The target is a nitroreductase family deazaflavin-dependent oxidoreductase.

Target sequence: MSKVDVDQTVRDLEAGKTPAWITEHLRKYRETGGAEGHLFDSSVGGGVGLVTSLLLTTVGRKSGEKRTSPLFYGTAGDAYVVIGSKGGAATQPAWYWNLLANPTVEVQVAREQFTARARVATGKEREQLWEQMVRVYPPYRDYQRKTKREIPVVVLEKESALT

Starting binder sequence: GLSEKEAEVLDKVAMKLAKKNDDEIEELLEKKGTFAAYQYFKEQAEKHLDDQKKEFEKLSGKKFTKEHLEAFYPTVALVFARQYLFP

Structure prediction before any mutation:
Amino acid sequence: MSKVDVDQTVRDLEAGKTPAWITEHLRKYRETGGAEGHLFDSSVGGGVGLVTSLLLTTVGRKSGEKRTSPLFYGTAGDAYVVIGSKGGAATQPAWYWNLLANPTVEVQVAREQFTARARVATGKEREQLWEQMVRVYPPYRDYQRKTKREIPVVVLEKESALT
Amino acid sequence: GLSEKEAEVLDKVAMKLAKKNDDEIEELLEKKGTFAAYQYFKEQAEKHLDDQKKEFEKLSGKKFTKEHLEAFYPTVALVFARQYLFP
């Protein structure tokens, strides 16, 4: 919230544009190989310290257009773990539905860009990864209390480097 | 100006409005794009302003003033961008 240019955000949205601070975050992440953007100060959302983030690109299930979302992540072996919390909203984020429809996604983690196969963790695996992600960003537990939906834990398994 | 606590309450009020309208906002975003989805959310904030004032007063314990109104619509824009464009 802080340091976002509120007036520019309003102007951009009134003009039908994605706000500059969002497009600049994505551009800088890509241009610098994550030197800007890979670490995020999670305290603005009630977290503790810096948390790693990745860029997830999914294909819109209705539009067919690619959509890129910056997400906090954890790791499970060689795979990456992301959470569909949407701040505790009652519905899933769009990227969740997109990857269910097309589970081959593009991911950037710092300098590394690759395709991944997305899958939703279940059972004991989900519970272990959920607790890991709560340690990464404690507000996830509060988000789960706000909603009746089971917040999905998604595992991104690397398929090939995009170079 | 507004205290940090008052700004947090306005954010919570706008977040609650987003939650109530989440399905339609996402549908418009996918079908018609950013402008249509943002305009819809802004219209819901305007149409139901009295409800937003009551929620602010309930959560903050303070009367809703012109200063809060001036901050509320930019807060709606920020919540939209955060929830739907930078999730």
């Amino acid at each position: 919230m802080s340091k976002v240019d509120v007036d520019q955000t309003v102007r951009d949205l009134e003009a039908g544009k994605t706000p500059a601070w969002i497009t600049e975050h994505l551009r800088k992440y890509r241009e610098t190989g994550g030197a800007e953007g890979h670490l995020f100060d999670s305290s603005v959302g009630g977290g503790v310290g810096l948390v790693t983030s990745l860029l997830l690109t999914t294909v819109g299930r209705k539009s067919g257009e690619k959509r890129t979302s910056p997400l906090f992540y954890g790791t499970a072996g060689d795979a990456y773990v992301v959470i569909g919390s949407k701040g505790g909203a009652a519905t899933q984020p769009a990227w969740y539905w997109n990857l269910l429809a097309n589970p081959t996604v593009e991911v950037q983690v710092a300098r590394e860009q690759f395709t991944a196969r997305a899958r939703v963790a279940t059972g004991k695996e989900r519970e272990q990864l959920w607790e890991q992600m709560v340690r990464v960003y404690p507000p996830y537990r509060d988000y789960q209390r706000k909603t009746k939906r089971e917040i999905p834990v998604v595992v991104l398994e690397k398929e090939s480097a995009l170079t | 100006g507004l205290s940090e606590k008052e700004a947090e309450v306005l954010d919570k009020v706008a977040m609650k409005l987003a939650k109530k309208n989440d399905d339609e906002i996402e549908e418009l975003l996918e079908k018609k794009g950013t402008f249509a989805a943002y305009q819809y959310f802004k219209e819901q904030a305007e149409k139901h302003l009295d409800d937003q004032k009551k929620e602010f007063e309930k959560l903050s314990g303070k009367k809703f003033t012109k200063e809060h109104l001036e901050a509320f619509y930019p807060t709606v824009a920020l919540v939209f961008a955060r929830q739907y464009l930078f999730p």

All structures and binding outcomes here come from computation, not from measurement.

Problem: In binder helix 1, E26 forms a salt bridge with target K86, and L29 grazes target R67. State whether E26W together with L29E is favourable or unfavourable for binding.

Solution: Neither; the pair is predicted to be about neutral, so the start remains the working design. W26 rests against target K86 and A89, while E29 finds no lasting partner. The binder shifts: its D22 loses target K86 and T91, and its E30 trades a salt bridge with target R67 for one with K86. Gains and losses may cancel.

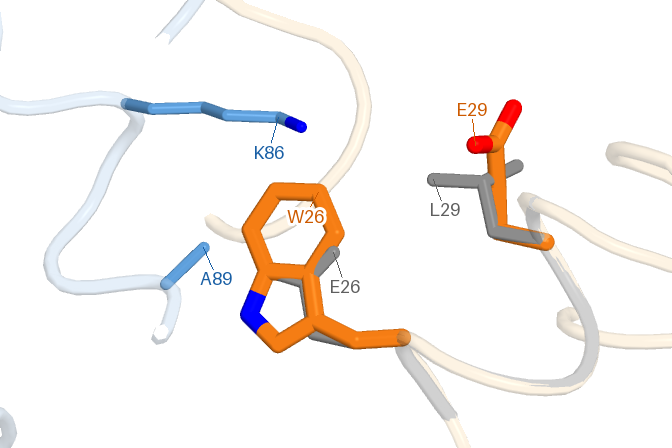
E26W and L29E near target K86 and A89, with the old binder laid onto the new pose (old side chains gray, new ones orange, target residues blue). These views use one predicted model apiece and draw its polar contacts as dashes; only those that persist from model to model count as bonds in the text.

Problem: L85, in binder helix 3, lightly brushes target L13, P19 and I22. Would the L85K candidate hurt the binder's grip on the target?

Solution: Yes, it is predicted to weaken binding greatly and is dropped. No reliable bound arrangement emerges, perhaps because lysine brings a charge to a nonpolar patch.

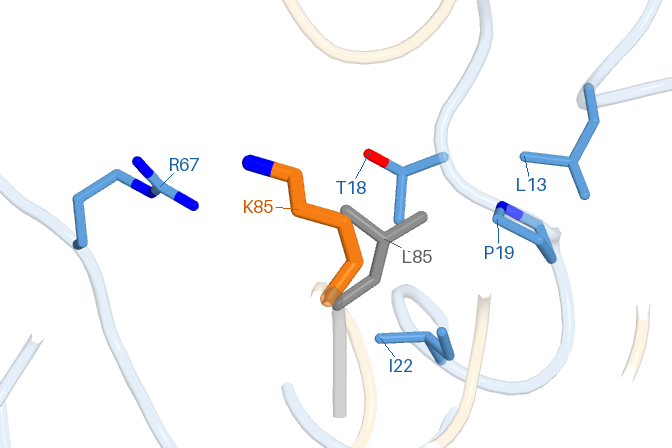
L85K laid onto the earlier pose, near target L13, T18, P19, I22 and R67.

Problem: Y38, in binder helix 2, lies against target L13 and E14 and hydrogen-bonds to E14. Y73, in helix 3, has no lasting target contact. Would Y38F with Y73R likely compromise the binder's hold?

Solution: Unlikely; the modelled hold tightens, and both replacements enter the working design. F38 keeps the packing without the hydrogen bond, suggesting that the hydroxyl is dispensable, and R73 has no settled partner. Elsewhere, binder D11 pairs with target K146, and binder M15 meets target G88 and K146. Neither replacement can be credited alone.

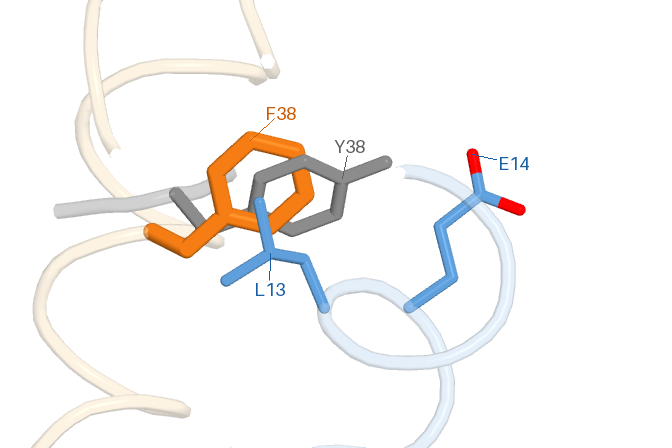
Y38F beside target L13 and E14.

Problem: Binder F38 contacts target L13 and E14, while F86, in the binder's terminal loop, nestles against target W21, F40, P70 and F72. Could F38L with F86Y give a tighter hold?

Solution: No, a far looser hold is predicted, with no dependable placement, and the working design stands. Leucine may cover target L13 less well, or the tyrosine hydroxyl may suit its nonpolar surroundings poorly; this candidate cannot separate the effects.

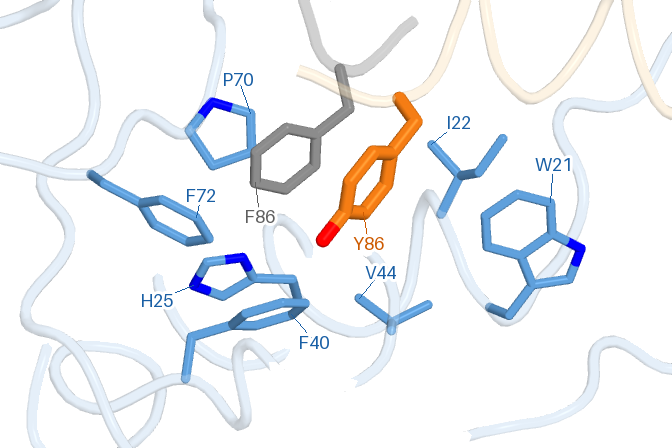
F86Y among target W21, I22, H25, F40, V44, P70 and F72.

Problem: A81, in binder helix 3, just reaches target T9, P19 and W21. Is binding preserved, improved, or reduced following A81Q?

Solution: Predicted binding is sharply reduced, so alanine stays. The complex cannot be modelled with confidence. Glutamine is probably too large or too polar for the space around alanine's methyl group.

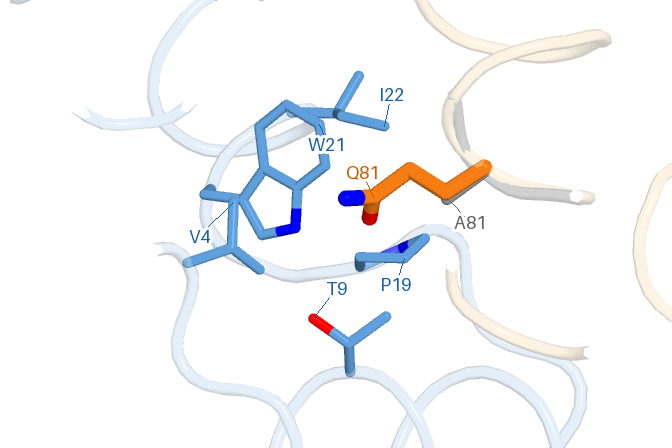
A81Q laid onto the earlier pose, near target V4, T9, P19, W21 and I22.

Problem: The ring of binder F86 sits against target W21, F40, P70 and F72. State whether F86H is favourable or unfavourable for binding.

Solution: Strongly unfavourable in the prediction, so it is not kept. H86 touches target W21, I22 and P70 and hydrogen-bonds to H25, but loses F40 and F72. The new bond apparently cannot repay the cost of a polar ring in a hydrophobic site.

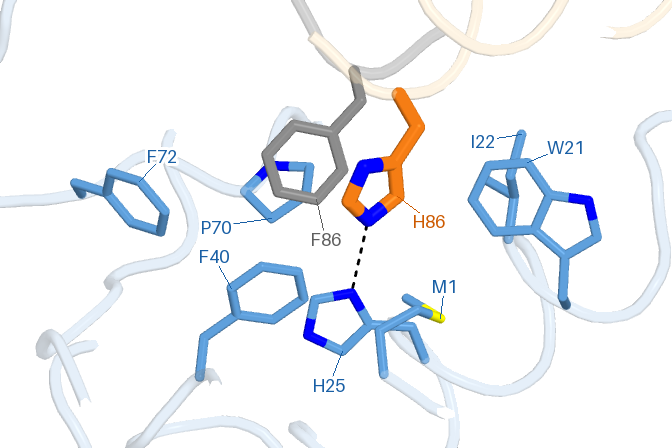
F86H among target W21, I22, H25, F40, P70 and F72.

Problem: E30, in binder helix 1, hydrogen-bonds to the backbone and side chain of target S63. Would the E30Q candidate hurt the binder's grip?

Solution: Yes, computed binding is much weaker, and glutamate stays. Q30 gives up target S63 and only skims R61, while binder D11 and M15 lose target K146. A charged carboxylate may anchor this helix better than a neutral amide of similar size.

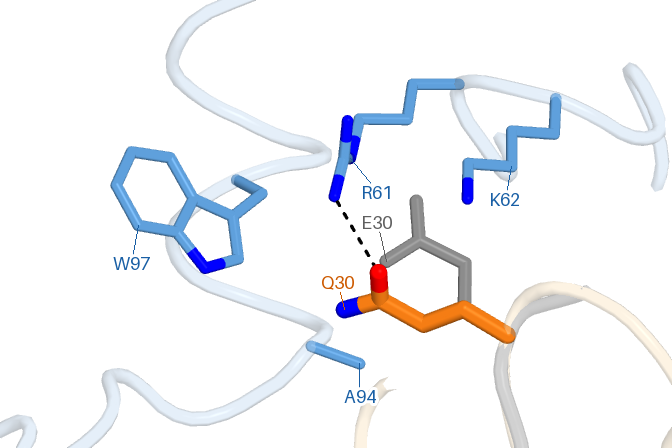
E30Q near target R61, K62, A94 and W97, with the old binder laid onto the new pose.

Problem: L78, in binder helix 3, leans on target V6 and T9. Would L78V likely compromise the binder's hold?

Solution: Yes, the hold is expected to weaken, so leucine is retained. V78 keeps target V6 but loses T9. Valine's shorter reach and poorer fit to helical geometry could both contribute.

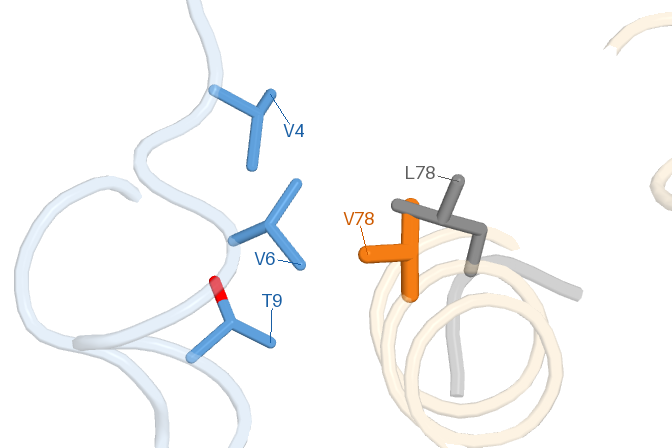
L78V beside target V4, V6 and T9.

Problem: In the working design, binder L85 rests against target P19 and I22. Could L85M give the binder a tighter hold?

Solution: No, the modelled hold is looser, and the candidate is set aside. M85 touches target T18 and P19, leaving I22. Taken with L85K, this suggests that the patch prefers branched, nonpolar leucine to a longer, flexible chain.

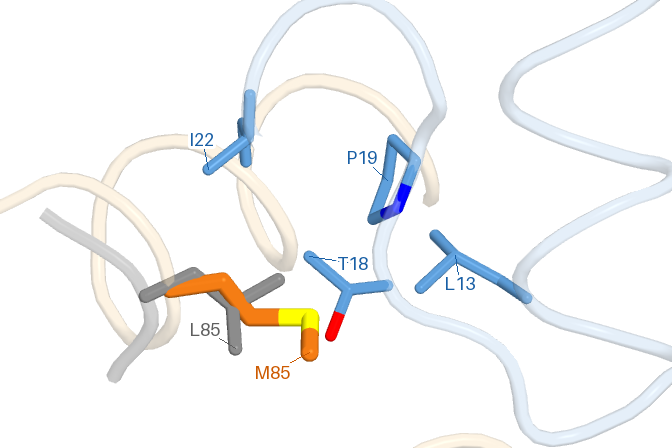
L85M beside target L13, T18, P19 and I22.

Problem: F80, in binder helix 3, covers target L13. Is binding preserved, improved, or reduced following F80R?

Solution: Greatly reduced, by prediction, so phenylalanine remains. The candidate finds no convincing position on the target. Arginine probably puts a charge where target L13 needs a hydrophobic neighbour.

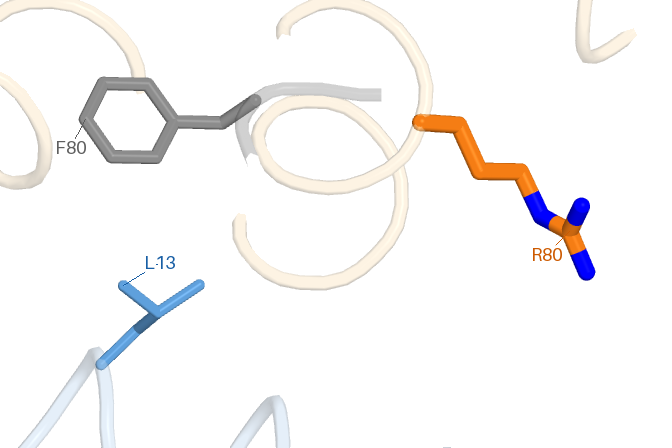
F80R laid onto the earlier pose, beside target L13.

Problem: Binder loop residue F86 contacts target W21, F40, P70 and F72. State whether F86L is favourable or unfavourable for binding.

Solution: Strongly favourable in the prediction, and L86 joins the working design. It settles against target W21 and G45, while binder P87 takes up target F40, and binder P74 and L78 reach target V10. Leucine is smaller than phenylalanine yet, unlike histidine, fully nonpolar, which may let the loop and helix 3 seat better.

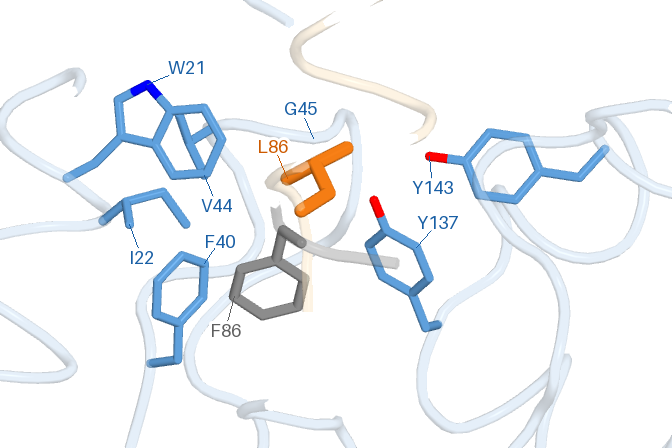
F86L among target W21, I22, F40, V44, G45, Y137 and Y143.

Problem: K19, in binder helix 1, lies against target A90. Would the K19D candidate hurt the binder's grip?

Solution: No, it is predicted to improve the grip and is carried forward. D19 still touches target A90 and adds a hydrogen bond to its backbone, while binder E30 regains a salt bridge with target R67. Aspartate can accept a bond from a backbone NH, as lysine's side chain cannot, which plausibly explains the gain.

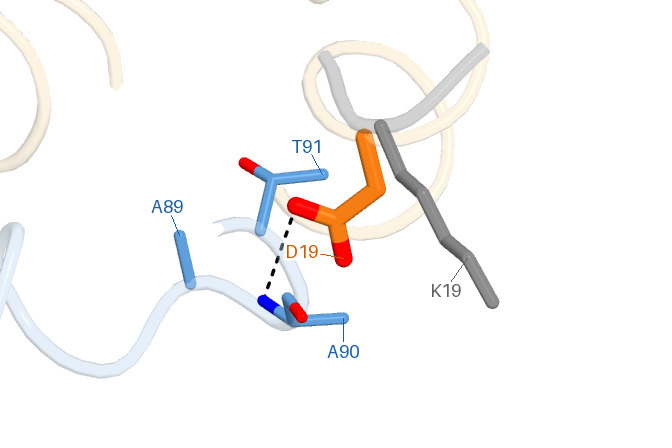
K19D beside target A89, A90 and T91.

Problem: R82, in binder helix 3, contacts target G87 and Y143 and hydrogen-bonds to the G87 backbone, but lies near the target's positively charged K146. Would R82Q likely compromise the binder's hold?

Solution: Yes, the computed hold weakens, so arginine stays. Q82 makes only glancing contact with target K86, G87 and K146, and binder P74 and L78 lose target V10. Arginine's bonding and packing seem to outweigh any repulsion.

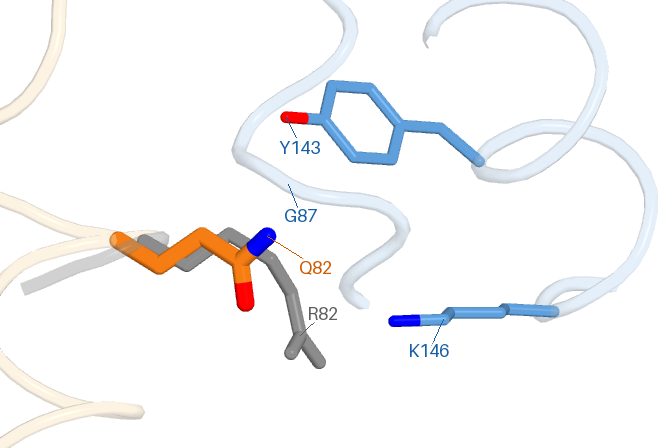
R82Q beside target G87, Y143 and K146.

Problem: F35, near the start of binder helix 2, sits against target G16. Could F35N give the binder a tighter hold?

Solution: No, the predicted hold stays similar, and the working design is unchanged. N35 also meets target G16, suggesting that this contact does not require an aromatic ring.

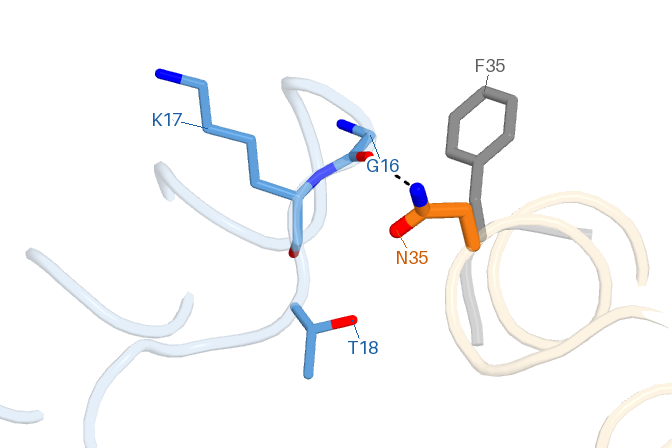
F35N beside target G16, K17 and T18.

Problem: Binder F35 still rests on target G16. Is binding preserved, improved, or reduced following F35P?

Solution: Predicted binding is improved, and the replacement is kept. P35 retains target G16, and binder R82 gains packing against target K146. The contacts hardly explain why proline helps where asparagine does not; its rigid ring may steady the beginning of the helix.

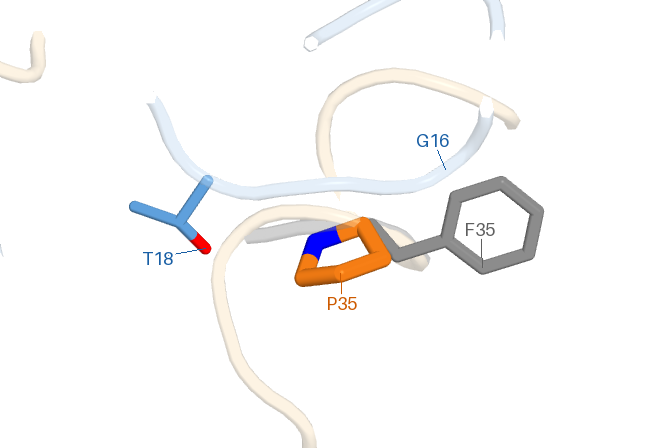
F35P beside target G16 and T18.

The best design overall carries K19D, F35P, Y38F, Y73R and F86L. It is predicted to bind far better than the start, with a confidently modelled interface.

Its sequence: GLSEKEAEVLDKVAMKLADKNDDEIEELLEKKGTPAAFQYFKEQAEKHLDDQKKEFEKLSGKKFTKEHLEAFRPTVALVFARQYLLP

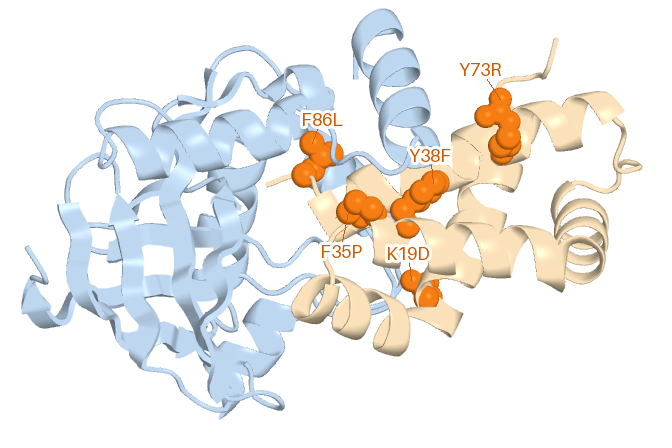
The whole final complex, with the target pale blue, the binder pale orange and the side chains that differ from the start as orange spheres.

Against this target, the predictions favour a hydrophobic binding face with closely matched side-chain sizes. Binder F38 and F80 cover target L13, while binder P74, A77 and L78 gather around target V10. Binder position 81 is best left small, and leucine is the preferred residue among those tried at 78, 85 and 86, the last two lying against target W21. Proline suits binder position 35, opposite target G16.

Around that face, the predictions favour acidic side chains along binder helix 1: D11 for target K146, D19 for the target A90 backbone, D22 and E26 for target K86, and E30 for target S63 and R67. Of these, only D19 and E30 are supported by single replacements, and E26 appears replaceable. Arginine is favoured at binder position 82, where it reaches the target G87 backbone. Binder R73 pairs with target E14 in the final model, though its separate contribution is untested.

The predictions disfavour positive charge at binder positions 80 and 85, a larger polar residue at 81, a polar ring at 86, and glutamine in place of E30 or R82. Even the conservative replacements L78V and L85M lower predicted binding, so shape appears to matter along with hydrophobicity.